# Substitutions in a minibinder against Legionella RNA 2',3'-cyclic phosphodiesterase

The target is RNA 2',3'-cyclic phosphodiesterase from Legionella.

Target sequence: MNTVRVFFAIRPPKSIHEQLRHILELARMAFPKKTLRWIDLEHLHCTLQFINAIPQEQIAVLIERVTTLVKNNQPSFWLHLGSLEWFPSLEHPKILSLSVEPQETLKQLSENLNHIIVEQGCNVGFRPFRGHMSMGRVLKHNLSTEGIKQIKNVMVSPVLIDKIYLIESRPAQEGRSYCTLAEFNLV

Starting binder: MPKTPEEVIEELVSMYDPQELEKPLFDVLLKSDDPDVKRAVWRYLSPEERAAYRAYAAAVRANQ

This is the structural model for those sequences.
Amino acid sequence: MNTVRVFFAIRPPKSIHEQLRHILELARMAFPKKTLRWIDLEHLHCTLQFINAIPQEQIAVLIERVTTLVKNNQPSFWLHLGSLEWFPSLEHPKILSLSVEPQETLKQLSENLNHIIVEQGCNVGFRPFRGHMSMGRVLKHNLSTEGIKQIKNVMVSPVLIDKIYLIESRPAQEGRSYCTLAEFNLV
Amino acid sequence: MPKTPEEVIEELVSMYDPQELEKPLFDVLLKSDDPDVKRAVWRYLSPEERAAYRAYAAAVRANQ
């Protein structure tokens, strides 16, 4: 059985790439080397749903079902990126993220995708959805969480989200490689 | 030449998405012969993850 690892995501539109690049640069300067593994600008995203293993032959049907869902039922919406914060919490930081709103819109989209995934026989464990845009992954348990206080007045322009993506996560020589399998236009 | 604790954690984080990372960390705790690596991984785990490890290790032992 040949399975692939895939996820549905929002990608930041080009209009905010320079703002995000600046935030990444400031964040990198705020921490000693080897404290976080930073996410490359081209890999920044907000995950909506994740499928650890899907049979490759099922991908075409998944794409068809999601196309129908979003074409008929999912309007474009404005995304607001906010401040740097520790995810899932300050007490057990695993990710330095940029906060995202509106959470209710993202949660509903994630749940609609989940229904399709479950109907297709792909099981995902229940987890409360909380949207975020990962900037870096924590490598050291004892990092100082105070470093982001040096990063003041982070501003990202609101952006219209009119597409979501299905992305395959593949092993690569260093880390993971992302390959876009499909794009889905929102209404 | 053995990897440092930092190299082990960085490699795992680079190879595994966050949703996948728990089992590889647990396997290091069970299988590594390097006490510094095991200590670093243990400190990296949250209290909830440490509790999950104890259940995981017991299940592995029961299958031997």

All structures and changes in binding described here are computed, not measured.

## E10L/E20Q

Binder E10 forms a salt bridge with target K34 and rests against L139, while binder E20 pairs with target R5. Relative to the starting design, E10L/E20Q makes a poorer predicted binder. The mutant has no reliable modelled placement. Neither replacement is charged, so losing either salt bridge could be responsible.

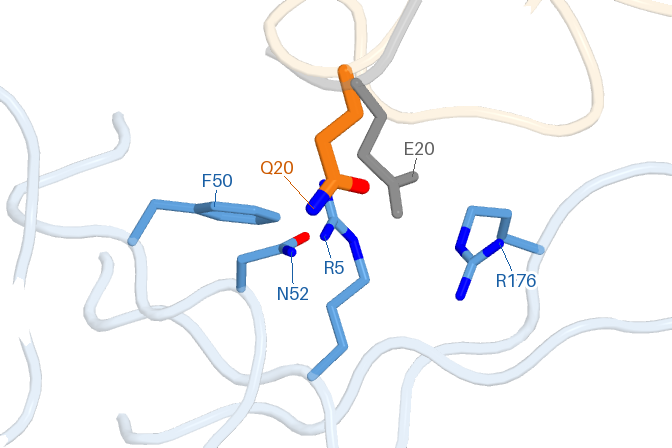
E20Q overlaid on the earlier pose, with the old side chain gray, the new one orange, and target R5, F50, N52 and R176 blue. Only one of the repeated predictions is pictured each time, with dashes for its possible hydrogen bonds; some don't hold up in repeat predictions, and the text doesn't count them.

## D17V/Y44M

Binder D17 lies against target F50 and hydrogen-bonds to S169. Binder Y44 touches target L139 and makes backbone-mediated hydrogen bonds with K94 and V138. For this binder, D17V/Y44M is predicted to hinder binding. Its position on the target is uncertain, but losing the carboxylate or the tyrosine's ring and hydroxyl plausibly costs an anchor.

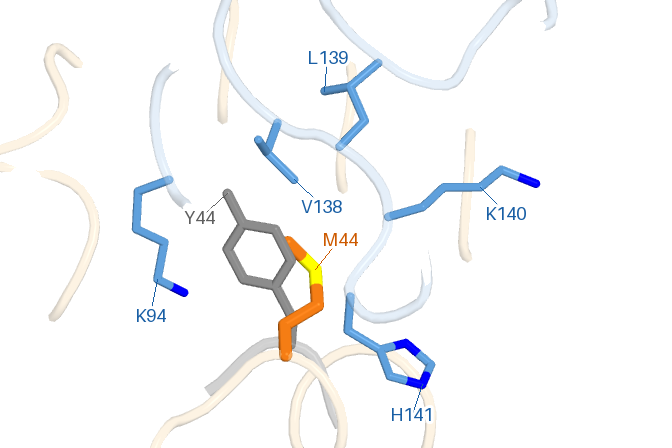
Y44M overlaid on the earlier pose, with target K94, V138, L139 and H141.

## E10D/Y16F

Binder E10 contacts target K34 and L139, and Y16 has a backbone hydrogen bond with target R137. The binder bearing E10D/Y16F is expected to stick about as well as the running best, still the starting design, which stays. D10 keeps L139 and pairs with target R37 instead, which binder V13 no longer touches. F16 loses the hydrogen bond and only grazes target R5 and R176. Trading one basic partner for another may explain the tolerance.

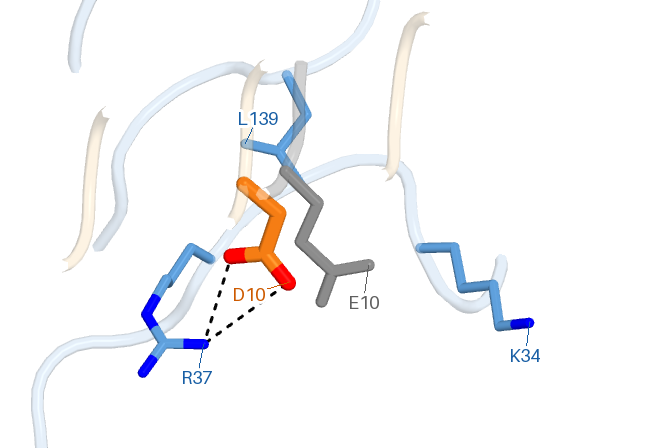
E10D with target K34, R37 and L139.

## E6R/D17S

Binder E6 brushes target K140, and D17 contacts target F50 and S169. E6R/D17S makes a far poorer predicted binder than the running best. No dependable pose emerges. Both substitutions make the binder less negative, which probably suits this lysine- and arginine-rich surface badly.

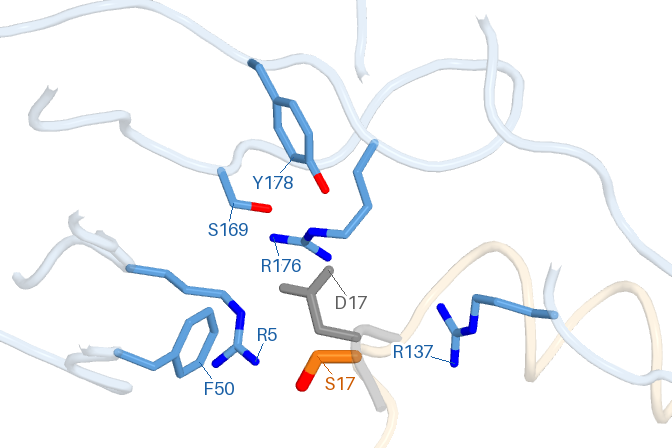
D17S overlaid on the earlier pose, with target R5, F50, S169 and R176.

## E48I/E49D

In the binder's fourth helix, E48 grazes target H92 and E49 forms a salt bridge with target K94. The pair E48I/E49D hinders predicted binding. The complex is poorly defined. Aspartate may be too short to reach K94, though the loss of E48 could matter as well.

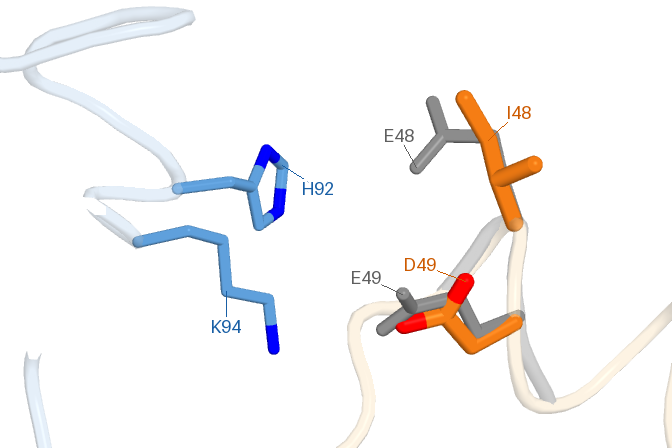
E48I/E49D overlaid on the earlier pose, with target H92 and K94.

## E6I/P18M

Binder E6 lightly touches target K140, and P18, in the loop after the first helix, sits against target I95 and R137. With E6I/P18M, the binder is predicted to stick about as well as the running best, and neither substitution is kept. I6 meets target H141, and M18 contacts target K94 and R137. Binder D17 loses its hydrogen bond to target S169, so gains and losses may cancel.

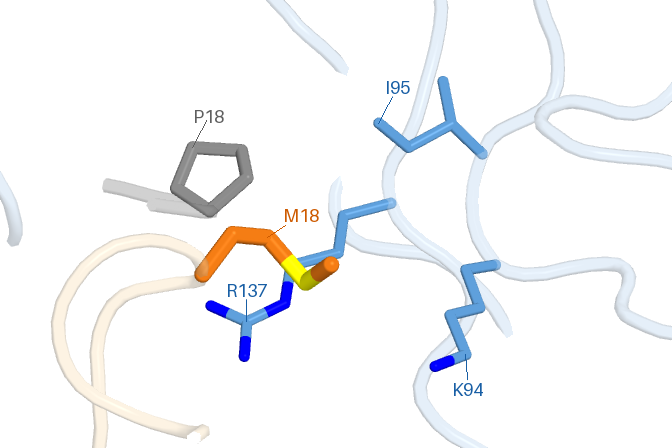
P18M with target K94, I95 and R137.

## V13W/A52Y

Binder V13, in the first helix, touches target R37, R137 and L139 and has a backbone hydrogen bond with R137. A52, in the fourth helix, makes no lasting contact. V13W/A52Y makes a better predicted binder and becomes the running best.

W13 contacts only target R137, and Y52 stays off the interface. Binder Q19, L21 and Y44 gain contacts with target T47, R127 and H141, respectively. Binder S14 loses target R37, and binder S46 and P47 ease away from target H92. A broad indole suits an arginine side chain and may help reseat the binder, but its effect is not separated from that of Y52.

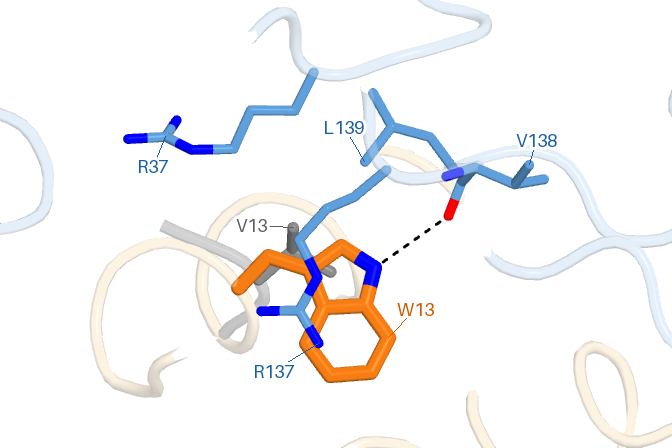
V13W with target R37, R137, V138 and L139.

## E6M/L45S

In the new running best, E6 rests against target K140, while L45 only skims target K94. E6M/L45S is predicted to hinder binding severely, and the model finds no convincing placement. The small contacts involved hardly explain this. E6I was tolerated in an earlier pair, so one possibility is that L45 supports the binder's own fold.

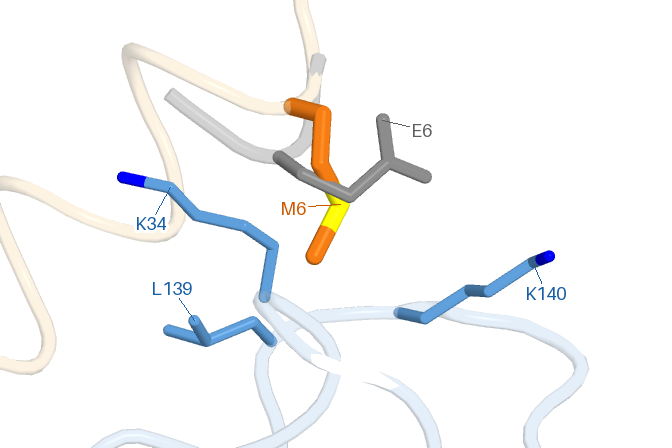
E6M overlaid on the earlier pose, with target K34, L139 and K140.

## E20I/Y44E

Binder E20 pairs with target R5 and touches F50. Binder Y44 lies among target K94, V138, L139 and H141, hydrogen-bonding with K94 and V138. The binder bearing E20I/Y44E is expected to stick far worse than the running best. Its pose is unresolved. Isoleucine cannot form the salt bridge, and glutamate is probably a poor substitute for a ring against valine and leucine.

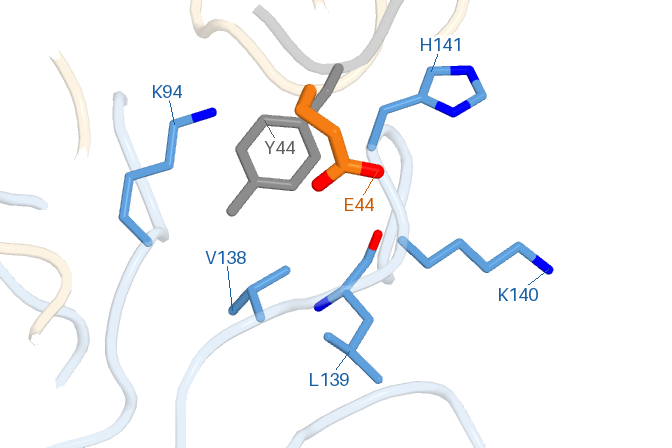
Y44E overlaid on the earlier pose, with target K94, V138, L139 and H141.

## I9M/E20K

Binder I9 makes a hydrophobic contact with target L139, and E20 contacts target R5 and F50. Relative to the running best, I9M/E20K makes a much poorer predicted binder. No trustworthy pose is found. Lysine would bring a positive charge toward R5, a likelier problem than the milder change to methionine, although neither is tested alone.

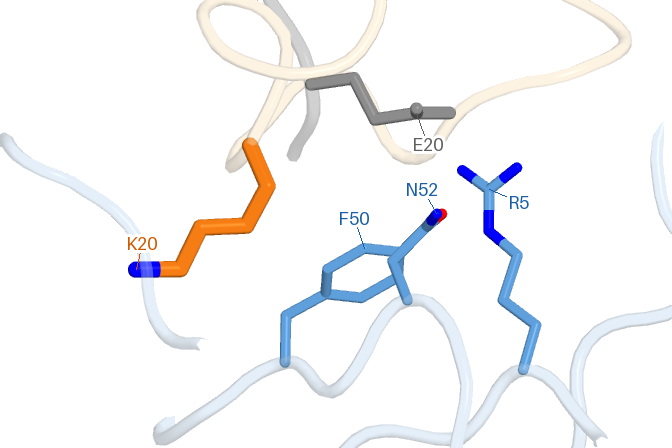
E20K with target R5, F50 and N52.

## E20L/R43Q

Binder E20 pairs with target R5 beside F50, and R43, in the third helix, leans on target H141. For this binder, E20L/R43Q strongly hinders predicted binding. The modelled arrangement is unreliable. Leucine could suit F50 but offers R5 no countercharge, and the shorter glutamine may lose H141.

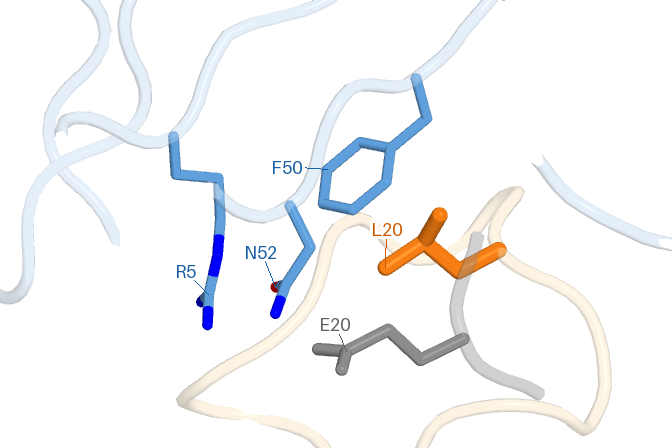
E20L with target R5, F50 and N52.

## D17F/E20S

In the running best, D17 forms salt bridges with target R5 and R176 and retains its contacts with F50 and S169. Binder E20 shares R5 and F50. The D17F/E20S mutant is predicted to stick far worse, with no settled position. Stripping both carboxylates from this loop probably leaves the target arginines without partners, which an added ring does not appear to offset.

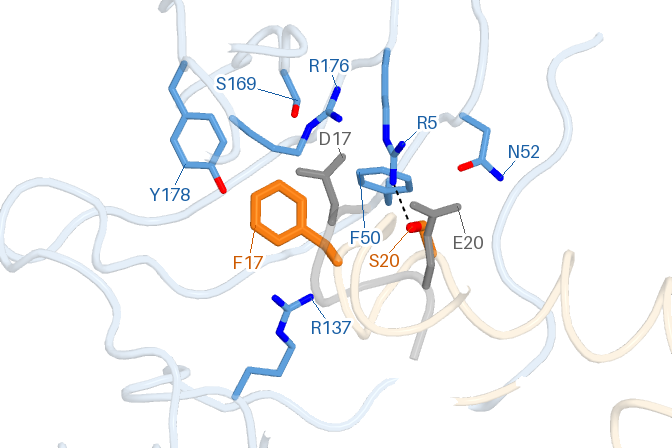
D17F/E20S with target R5, F50, S169 and R176.

## R43Q/S46L

Binder R43 contacts target H141, and S46, just before the fourth helix, grazes target H92 and K94. R43Q/S46L makes a far poorer predicted binder, again without a credible pose. R43Q has now appeared in two large losses, though never alone. Serine often caps the start of a helix, so S46L might also disturb the binder itself.

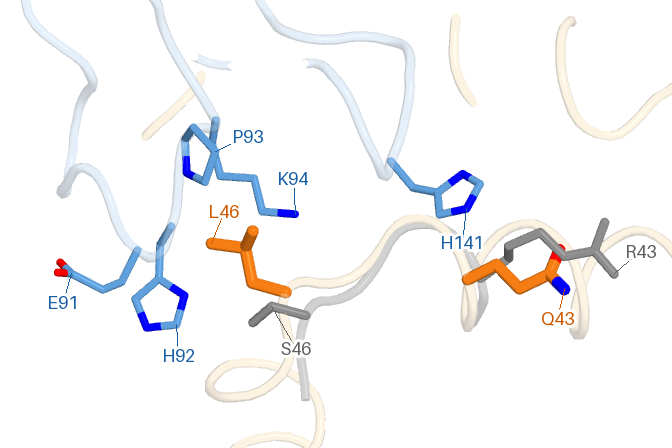
R43Q/S46L overlaid on the earlier pose, with target H92, K94 and H141.

## P18A/E49S

Binder P18 now only skims target I95, S134 and R137, while E49 pairs with target K94. Predicted binding is greatly hindered by P18A/E49S, and the placement is uncertain. Alanine offers less surface and less rigidity than proline, and serine removes the salt bridge. Either could contribute.

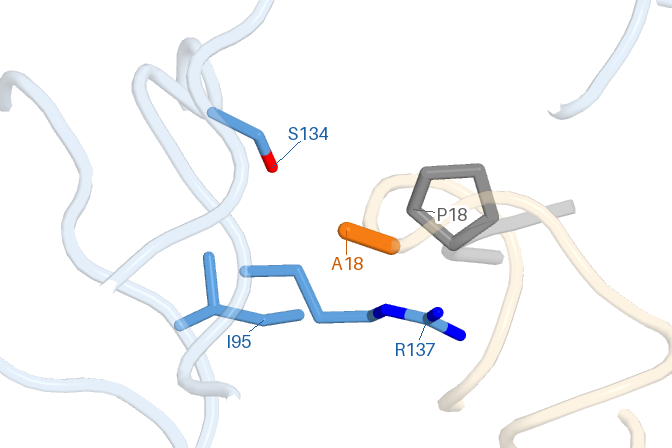
P18A with target I95, S134 and R137.

## W13E/L21D

Binder W13 lies against target R137, and L21 against target R127. The binder bearing W13E/L21D is expected to stick much worse than the running best. The complex cannot be modelled with confidence. Although both partners are arginines, acids are not automatically welcome: these positions may need nonpolar bulk more than charge.

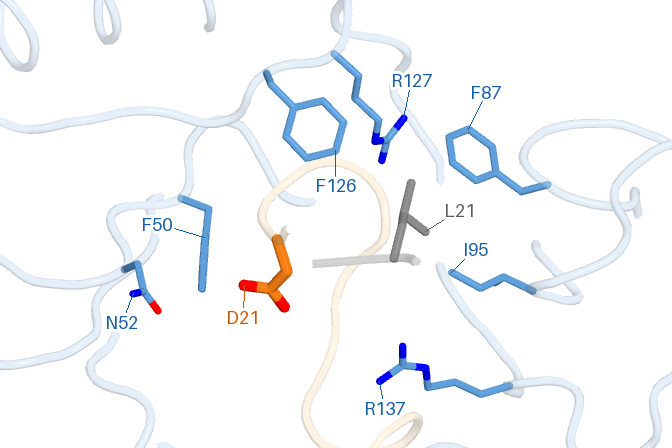
L21D overlaid on the earlier pose, with target F87, F126, R127 and R137.

## M15K/P18I

Binder M15 has a backbone hydrogen bond with target R176, and P18 makes glancing contact with target I95, S134 and R137. Relative to the running best, M15K/P18I makes a far better predicted binder and takes its place.

K15 preserves the hydrogen bond. I18 fits snugly against all of proline's neighbors and also reaches target I39. Binder E20 gains a backbone hydrogen bond with target R137, while binder Y44 lets go of target K94. The branched isoleucine probably fills a partly hydrophobic hollow that proline underfills, and that methionine may fit less well. The contacts point to I18, but a contribution from K15 cannot be excluded.

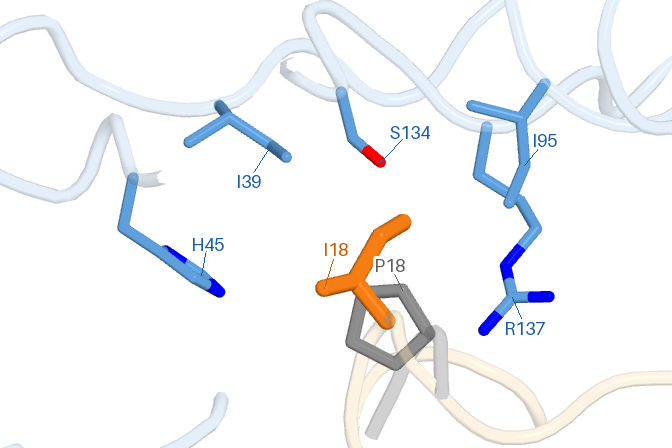
P18I with target I39, H45, I95, S134 and R137.

## E20N/A59R

Binder E20 now contacts target R5, F50 and R137, while A59, late in the fourth helix, has no persistent contact. For this binder, E20N/A59R is predicted to hinder binding, so it is not carried forward.

N20 keeps F50 and the backbone hydrogen bond with R137 but loses the salt bridge to R5. R59 stays clear of the target. Binder I18 gains a backbone hydrogen bond with target R137, whereas binder E22 loses its salt bridge to target R127 and binder Y44 loosens against target V138. The missing charge at position 20 is the likeliest cause, consistent with every other mutant there.

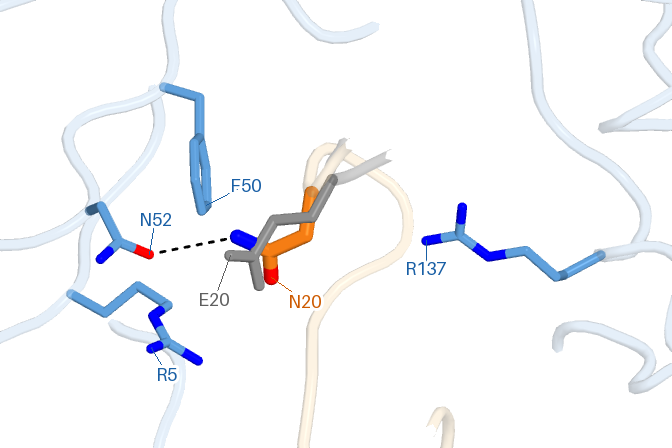
E20N with target R5, F50, N52 and R137.

## What the predictions favor

The best design overall carries V13W/M15K/P18I/A52Y and is predicted to bind far better than the start, with a confidently modelled interface.

Final binder: MPKTPEEVIEELWSKYDIQELEKPLFDVLLKSDDPDVKRAVWRYLSPEERAYYRAYAAAVRANQ

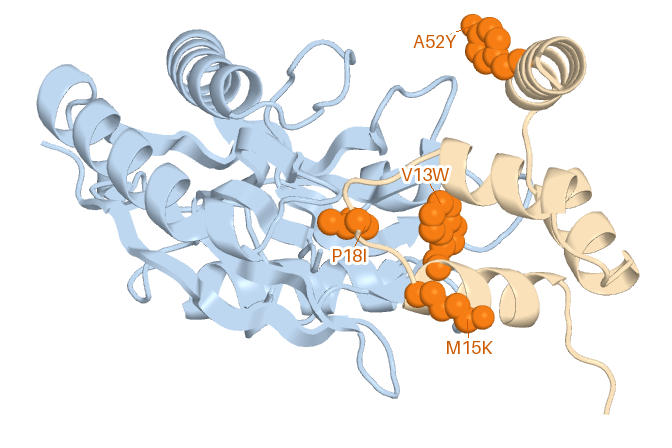
The final complex, with the target pale blue, the binder pale orange, and side chains that differ from the start as orange spheres.

The predictions favor a binder loop that combines acids with a hydrophobic insert. Binder D17 pairs with target R5 and R176, and binder E20 with R5; every mutant replacing either acid fares worse. Between them, isoleucine at binder position 18 fits against target I39, I95, S134 and R137, and binder Q19 hydrogen-bonds to target H45 and T47.

Around this loop, the models favor nonpolar bulk: binder W13 against target R137, L21 against target R127, I9 against target L139, and Y44 against target V138 and L139. Flanking acids complete the interface, with binder E10, E22 and E49 pairing with target R37, R127 and K94, respectively. Binder R43 appears worth keeping beside target H141.

The changes to avoid are neutralizing the loop acids or reversing the charge at position 20, shortening E49, and placing acids at binder positions 13, 21 or 44. Because every substitution comes paired with another, these preferences for individual positions remain inferences.